Student: The target is a DUF1934 domain-containing protein from Mycoplasmopsis californica: MIIKFKSIALQNGQEHIANFKAEAEFYSETIEQDGEKIDYKIISFSDPDNNLKTKIELNPKSININNNVATVQLRLKKTHNKTVVYNPHGELRFKSYLYKTKFRDNVFNFEYELLTQDNDPIGTFKIDIELVD

The starting design is a 67-residue minibinder: SERIEELIKEIRELRERLIELAEKHGFSLNHQLILAVLGAVDLKFSEEEYEIMLFMAKSYIKELESQ

Computed backbone of the complex, before any changes:
Amino acid sequence: MIIKFKSIALQNGQEHIANFKAEAEFYSETIEQDGEKIDYKIISFSDPDNNLKTKIELNPKSININNNVATVQLRLKKTHNKTVVYNPHGELRFKSYLYKTKFRDNVFNFEYELLTQDNDPIGTFKIDIELVD
Amino acid sequence: SERIEELIKEIRELRERLIELAEKHGFSLNHQLILAVLGAVDLKFSEEEYEIMLFMAKSYIKELESQ
């Protein structure tokens, strides 16, 4: 399958757009998370920058994005403090807020914000994903 | 502190260079995240966190220049 990925990042009045296609795996998995079973749709593709996979776990209330650069954790309409950006000698930790999700068929849209530990916003991200054969 | 001010200045300069390189080569999801983190440089971080941000900027430049 092919992932068609678009992300609009807005920071300090500036927009930066990522827009790409990649070969992807698409499957479903039920994961136990904090004593609750959550059904995820999972998209896995190779990151064009480093040959390591990016895994996106999608549920309308809970989204996780994982790769070698970051773990981004999003929870619908909750300030969630589990997002981490990695480097060899340390980590930067951020809060997140998932504003909305719209999932239908093989189309996944969501919008979130990242914040510092002092609750200062650092950017807003609008994500549009389509899976095509 | 003087060290923090030096870090902030260098991070800003490297971020501007990263934007130029990414516009030339295309943006990935990771590139956007890194640029957003570096663009928050004017917010309050510890000296250690600024050092982490500087290392990220240098590493990302090296990665893009190798493409």
């Amino acid at each position: 399958m092919i992932i068609k990925f678009k992300s609009i990042a807005l920071q300090n009045g500036q927009e930066h757009i990522a827009n790409f296609k990649a070969e992807a795996e698409f499957y479903s998995e039920t994961i136990e998370q904090d004593g609750e079973k959550i059904d995820y749709k999972i998209i896995s593709f190779s990151d064009p920058d480093n040959n390591l996979k990016t895994k996106i776990e999608l549920n309308p209330k809970s989204i996780n994005i994982n790769n070698n650069v970051a773990t981004v954790q999003l929870r619908l309409k909750k300030t969630h403090n589990k997002t981490v950006v990695y480097n060899p000698h340390g980590e930067l930790r951020f809060k997140s807020y998932l504003y909305k999700t719209k999932f239908r068929d093989n189309v996944f849209n969501f919008e979130y914000e990242l914040l510092t530990q002092d609750n200062d916003p650092i950017g807003t991200f609008k994500i549009d994903i389509e899976l095509v054969d | 502190s003087e060290r923090i001010e030096e870090l902030i200045k260098e991070i800003r300069e490297l971020r501007e260079r990263l934007i130029e390189l990414a516009e030339k080569h295309g943006f990935s999801l990771n590139h956007q995240l890194i640029l957003a983190v570096l663009g928050a440089v004017d917010l309050k971080f510890s000296e250690e966190e600024y050092e982490i941000m500087l290392f990220m900027a240098k590493s990302y430049i090296k990665e893009l220049e190798s493409q």

How does it sit?

Tutor: Every structure and outcome here comes from prediction rather than measurement. The binder's helix 2 lies across the target's strands, with Q32 hydrogen-bonding to target S7 and H16, while L33 and V37 meet target V85 and F94. Helix 1 reaches target Q11 and H16, and helix 3 covers the region around target N87 and L92.

Student: What comes of a trial with R15K, L35M and E49T?

Tutor: It underperforms the start in silico, so the start remains our baseline. Lysine loses arginine's hydrogen bond to target Q11, threonine hardly reaches target L92, and position 35 stays peripheral. Shorter reach at 15 and 49 may be the cost.

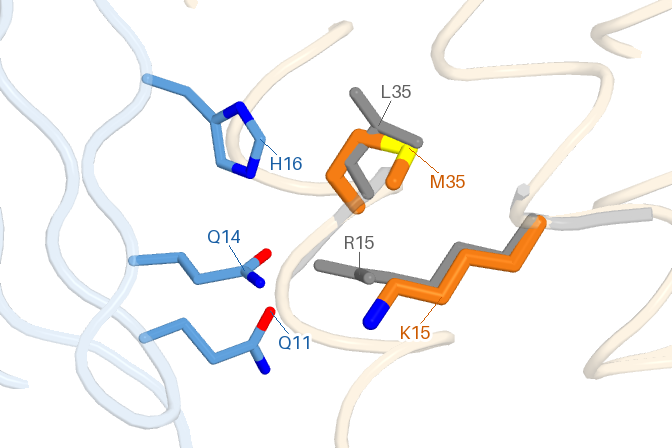
R15K and L35M near target Q11, Q14 and H16, with old side chains gray, new ones orange and target residues blue. These views use one predicted model apiece and draw its polar contacts as dashes; the text counts only contacts that most of the models share.

Student: And N30L, H31F and V37L in helix 2?

Tutor: Predicted affinity is lower. L30 and L37 add nonpolar contacts, but leucine cannot make asparagine's hydrogen bond to target N67, and F31 loses histidine's contact with target D49. That patch may prefer polar partners.

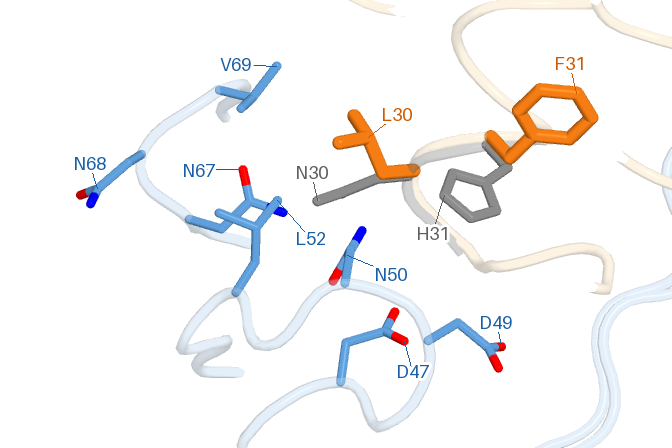
N30L and H31F near target D49, N67 and V69.

Student: What about L43K with F55S?

Tutor: The pair is predicted to stabilize the complex and enters the baseline. In the binder's loop, K43 adds target T116 and puts a positive charge near target D120. In helix 3, S55 hydrogen-bonds to target N87, where phenylalanine only rested. Either polar match could explain the gain.

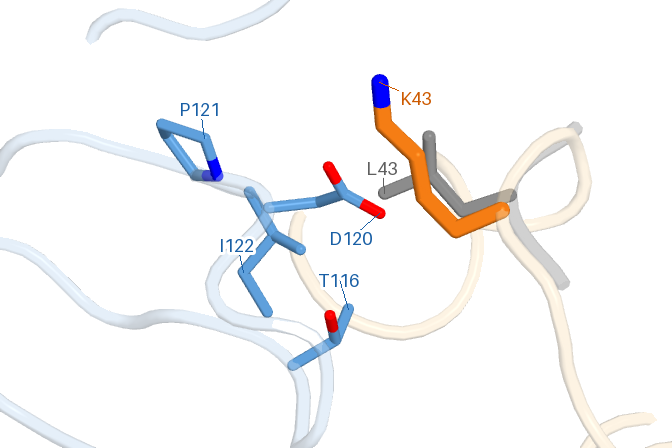
L43K near target T116 and D120.

Student: How does V37F fare?

Tutor: This mutation is computed to be unfavorable. The ring keeps target F94 and adds target V85 and L114, but binder L33 trades target V85 for V72. The extra bulk probably crowds its neighbor.

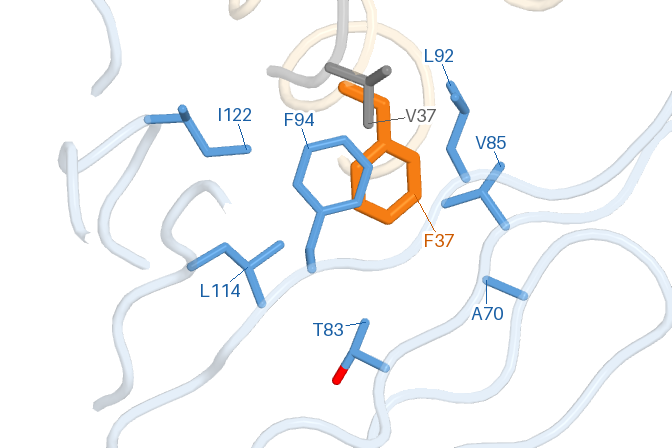
V37F near target V85, F94 and L114.

Student: And L33R, E49D and S55Y?

Tutor: They are expected to reduce affinity. Arginine brings charge against nonpolar target A70 and V85, tyrosine forfeits the hydrogen bond to target N87, and binder N30 loses its bond to target N67. Any of these could matter, while the new aspartate still touches target L92.

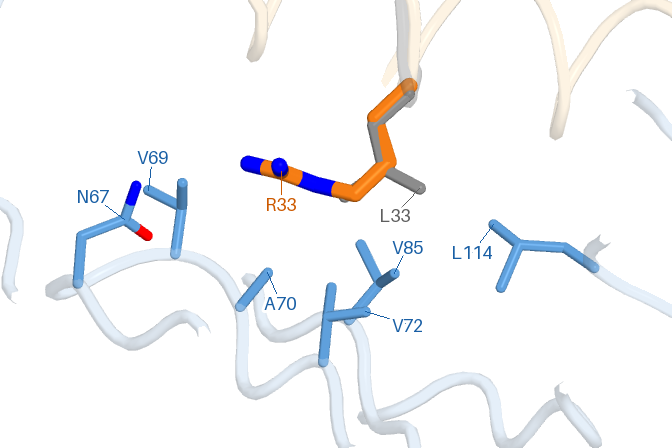
L33R near target A70 and V85.

Student: What do L35N, A36F and A40W do?

Tutor: Predicted affinity is much lower. N35 stays peripheral, while the two rings spread over the target from P121 to F125. Binder K43 loses target T116, and S55 its bond to target N87, suggesting that bulk in place of these alanines disturbs the binder's seating.

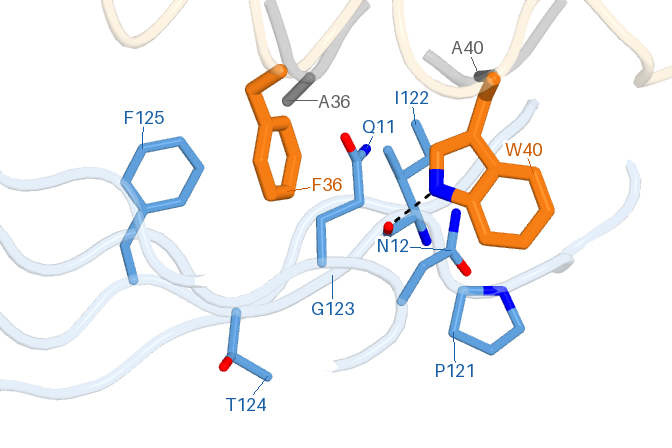
A36F and A40W near target Q11, P121, I122 and F125.

Student: How about F27I, L33A and E49M?

Tutor: They are predicted to destabilize the complex substantially. I27 keeps target A18 but loses H16, and A33 no longer reaches target V85, while M49 retains target L92. Lost packing at 27 and 33 is a plausible cause.

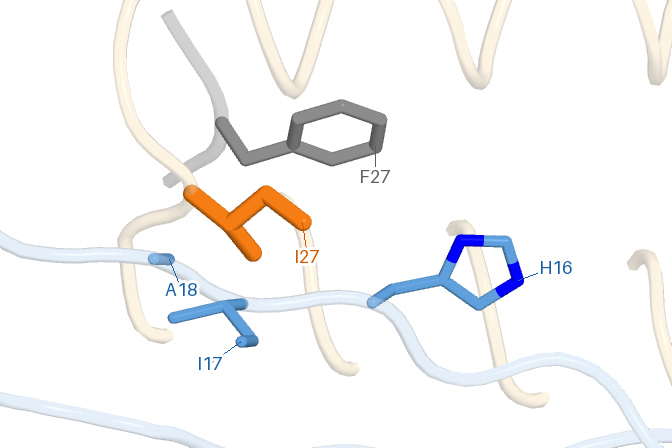
F27I near target H16, I17 and A18.

Student: And E49S, I52V and Y60F in helix 3?

Tutor: Predicted affinity is about the same, so the baseline stays. S49 only grazes target L92, F60 loses target V69, and V52 still covers target G90 and L92. The contacts of 49 and 60 look dispensable here.

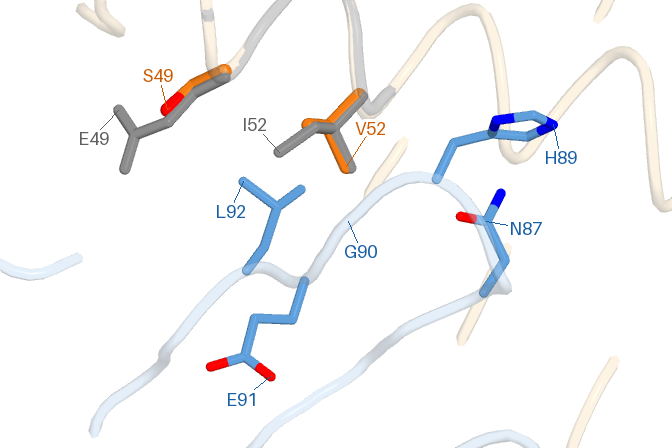
I52V and E49S near target G90, E91 and L92.

Student: What happens with R15M, S28A and M53R?

Tutor: This trial underperforms by a wide margin in silico. A28 gains target F5 and F20, and R53 leans on target L92, but M15 cannot keep the hydrogen bond to target Q11. Binder F27, K43 and F45 also shed contacts, so the losses may outweigh the new packing.

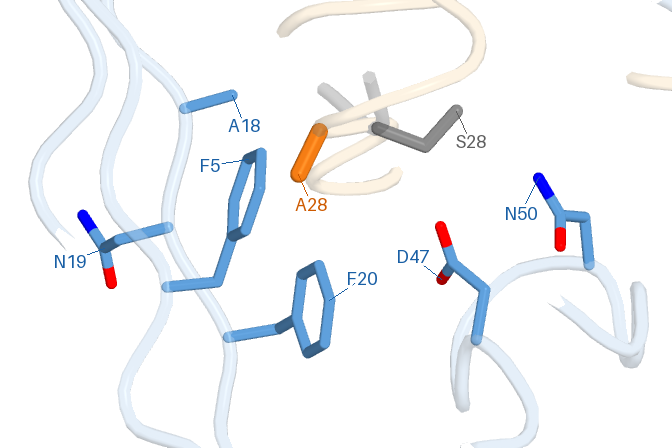
S28A near target F5, A18 and F20.

Student: And A36Q?

Tutor: It is expected to enhance affinity and is carried forward. The backbone hydrogen bond to target Q11 remains, while glutamine adds bonds to the backbone of target L10 and T124 and lies against G123 and F125. An amide can both donate and accept hydrogen bonds, which likely suits it to bridging these strands.

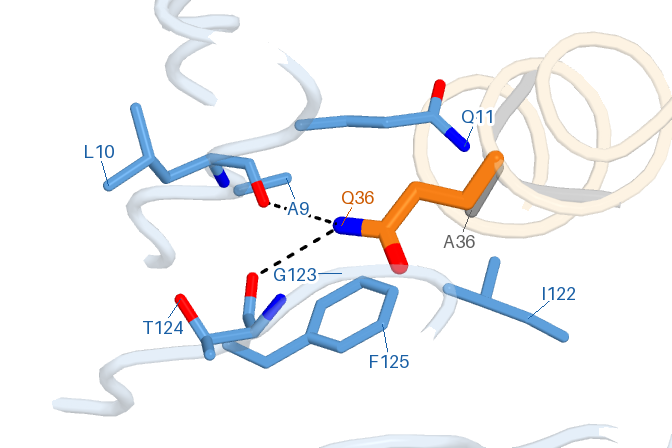
A36Q near target L10, Q11, T124 and F125.

Student: What about I19M with E63V?

Tutor: The pair is computed to be neutral and is not kept. Methionine touches target H16 as isoleucine does, and position 63 gives up only a glancing contact with target N50.

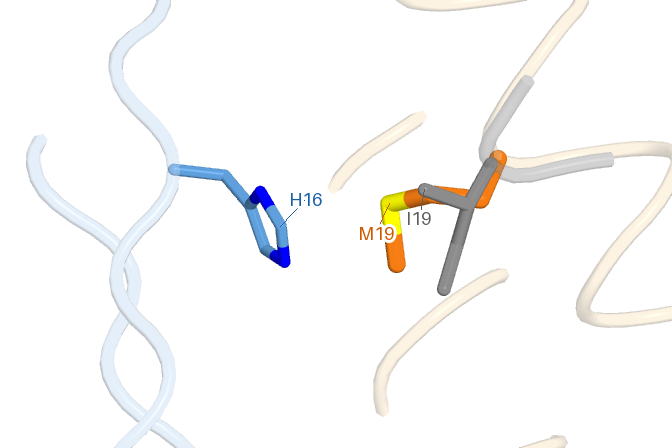
I19M beside target H16.

Student: How do F27I, Q32S and L33H fare?

Tutor: They underperform in silico. Serine lacks glutamine's reach and loses the hydrogen bonds to target S7 and H16, while I27 trades target H16 and A18 for I17. H33 gains a bond to target Y112, apparently too little compensation.

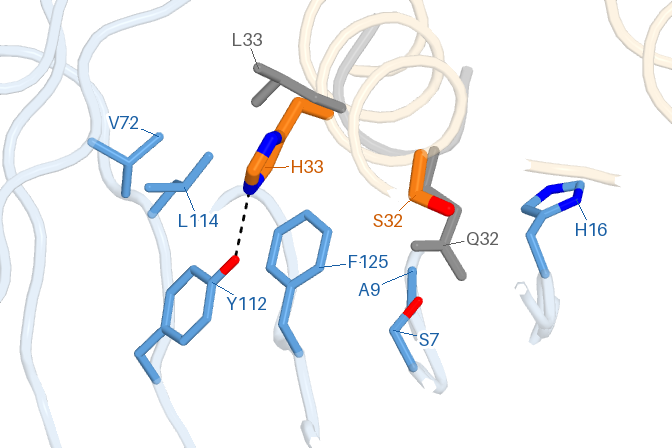
Q32S and L33H near target S7, H16, Y112 and F125.

Student: And I19Y with F27W?

Tutor: Predicted affinity is essentially unchanged, and the baseline stands. Y19 exchanges target H16 for a hydrogen bond to target Q14, and W27 covers target H16 and A18 as phenylalanine does. This edge seems to tolerate larger rings.

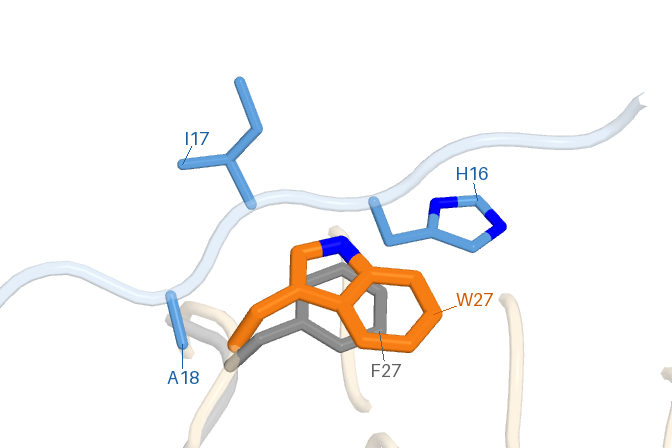
F27W near target H16, I17 and A18.

Student: What does M56F do?

Tutor: It roughly matches the baseline in silico and is not adopted. The ring keeps methionine's contacts with target V85, N87 and L92 and adds Y86. Binder S55 and Y60 each lose an interaction, perhaps offsetting that addition.

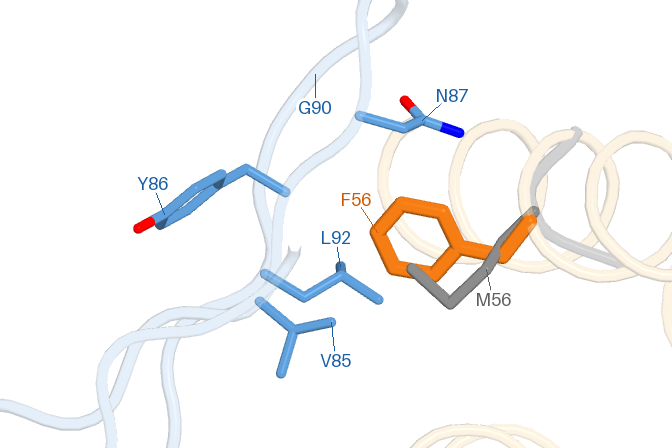
M56F near target V85, Y86, N87 and L92.

Student: And L29F with K44F?

Tutor: The computed effect is negligible, so neither is kept. F29 adds target I65 to leucine's partners, target F5 and F125. Position 44 only brushes target D118 with either side chain.

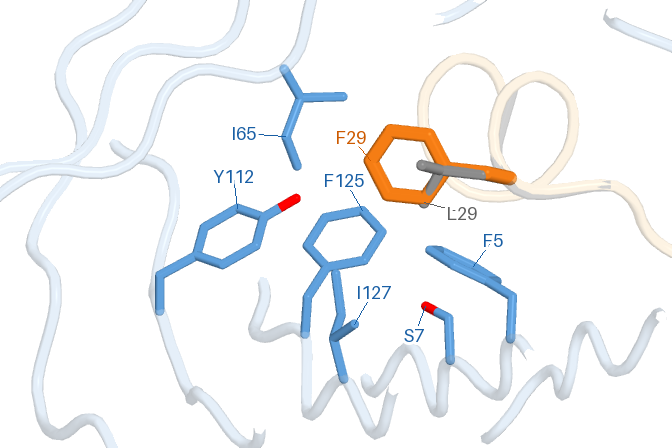
L29F near target F5, I65 and F125.

Student: What about L35F, K44I and M56L?

Tutor: Together they are computed to be unfavorable. Positions 35 and 44 remain marginal, whereas L56 keeps target V85 but loses N87 and L92. Branched leucine may be too short to span that patch.

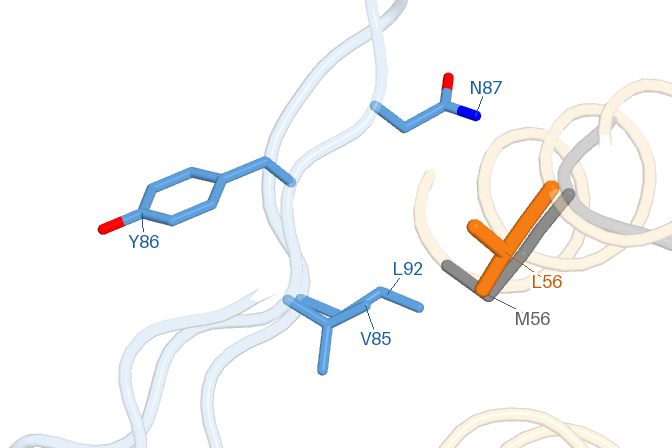
M56L near target V85, N87 and L92.

Student: How about R15L, L29S and F45Y?

Tutor: They are predicted to destabilize the complex. L15 loses the hydrogen bond to target Q11, S29 loses target F125, and Y45 shifts from target F94 to T116. Small, polar serine seems a poor partner for the target's aromatic rings, though its effect is not isolated.

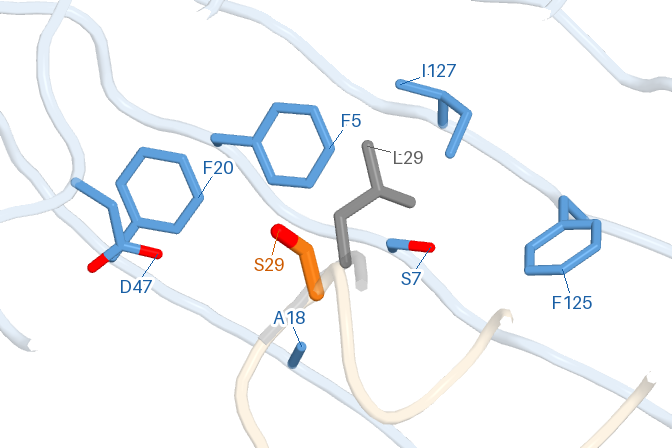
L29S near target F5 and F125.

Student: And Q36K, E49D and S59D?

Tutor: Predicted affinity is lower. K36 preserves the bonds to target L10, Q11 and T124, binder D49 still meets target L92, and D59 gains a bond to target N87. Binder S55 loses one to target H89, but the contacts don't clearly explain the result.

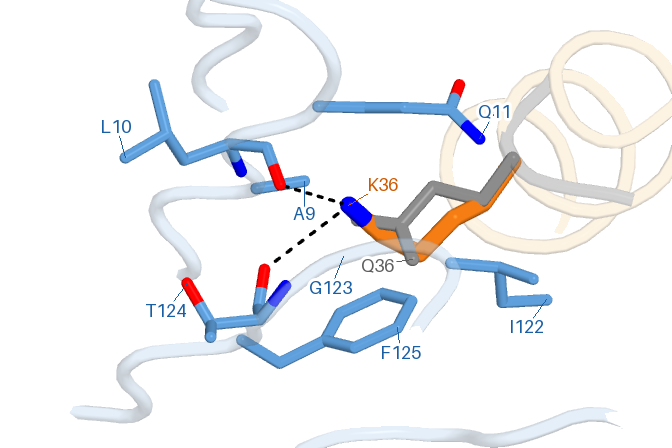
Q36K near target L10, Q11 and T124.

Student: What comes of F27M, L29Y and S59M?

Tutor: This trial outperforms the baseline in silico and replaces it. Y29 keeps target F5 and F125, adds I65 and I127, and hydrogen-bonds to target Y112. M27 lies along target H16 and I17, and M59 reaches target P88, where serine only grazed N87. Since the trial with F29 is neutral, tyrosine's hydroxyl may matter, but either methionine could contribute.

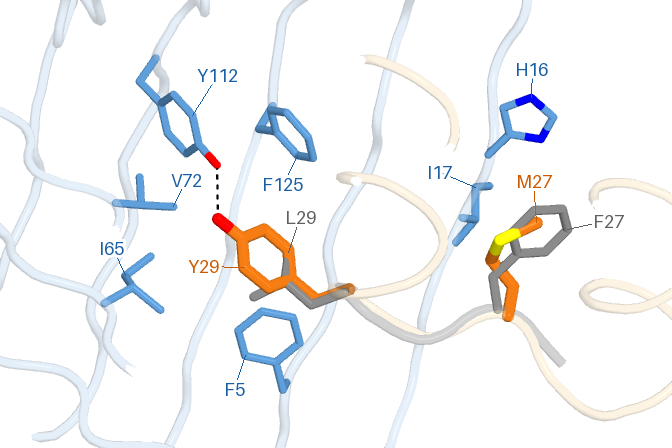
L29Y and F27M near target F5, H16, I65 and Y112.

Student: Which design is best overall?

Tutor: The one carrying F27M, L29Y, A36Q, L43K, F55S and S59M: SERIEELIKEIRELRERLIELAEKHGMSYNHQLILQVLGAVDKKFSEEEYEIMLSMAKMYIKELESQ

Its predicted affinity is far higher than the start's, and its interface is modelled with confidence.

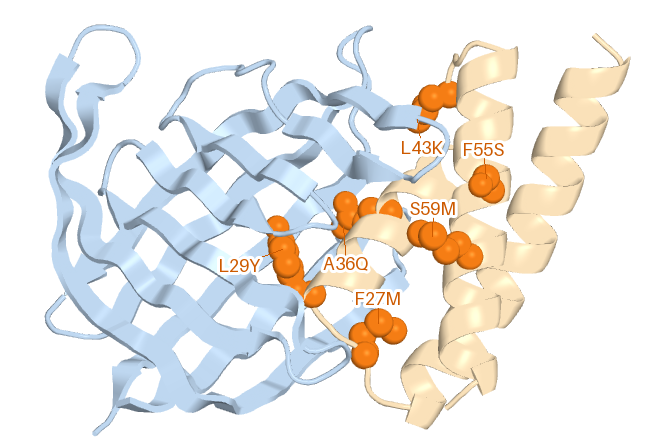
The final complex, with the target pale blue, the binder pale orange and side chains that differ from the start as orange spheres.

Student: So what does this target want from a binder?

Tutor: The predictions favor a helix 2 that combines fitted nonpolar packing with hydrogen bonds. Glutamines at binder 32 and 36 reach the target's backbone, and 36 has the clearest evidence because its gain comes from a single mutation. Around them, the favored design has tyrosine at 29, asparagine at 30, leucine at 33, compact valine at 37 and alanine at 40.

On the binder's flanks, the predictions favor arginine at 15 for target Q11, lysine at 43 near target D120, serine at 55 for target N87, and methionine or phenylalanine at 56. Most of these preferences are inferred from grouped mutations.

They disfavor a ring at 37, rings at 36 and 40 together, a tiny or polar residue at 33, and giving up the hydrogen bonds at 15, 30 or 32. Added contacts appear most useful when they leave these anchors in place.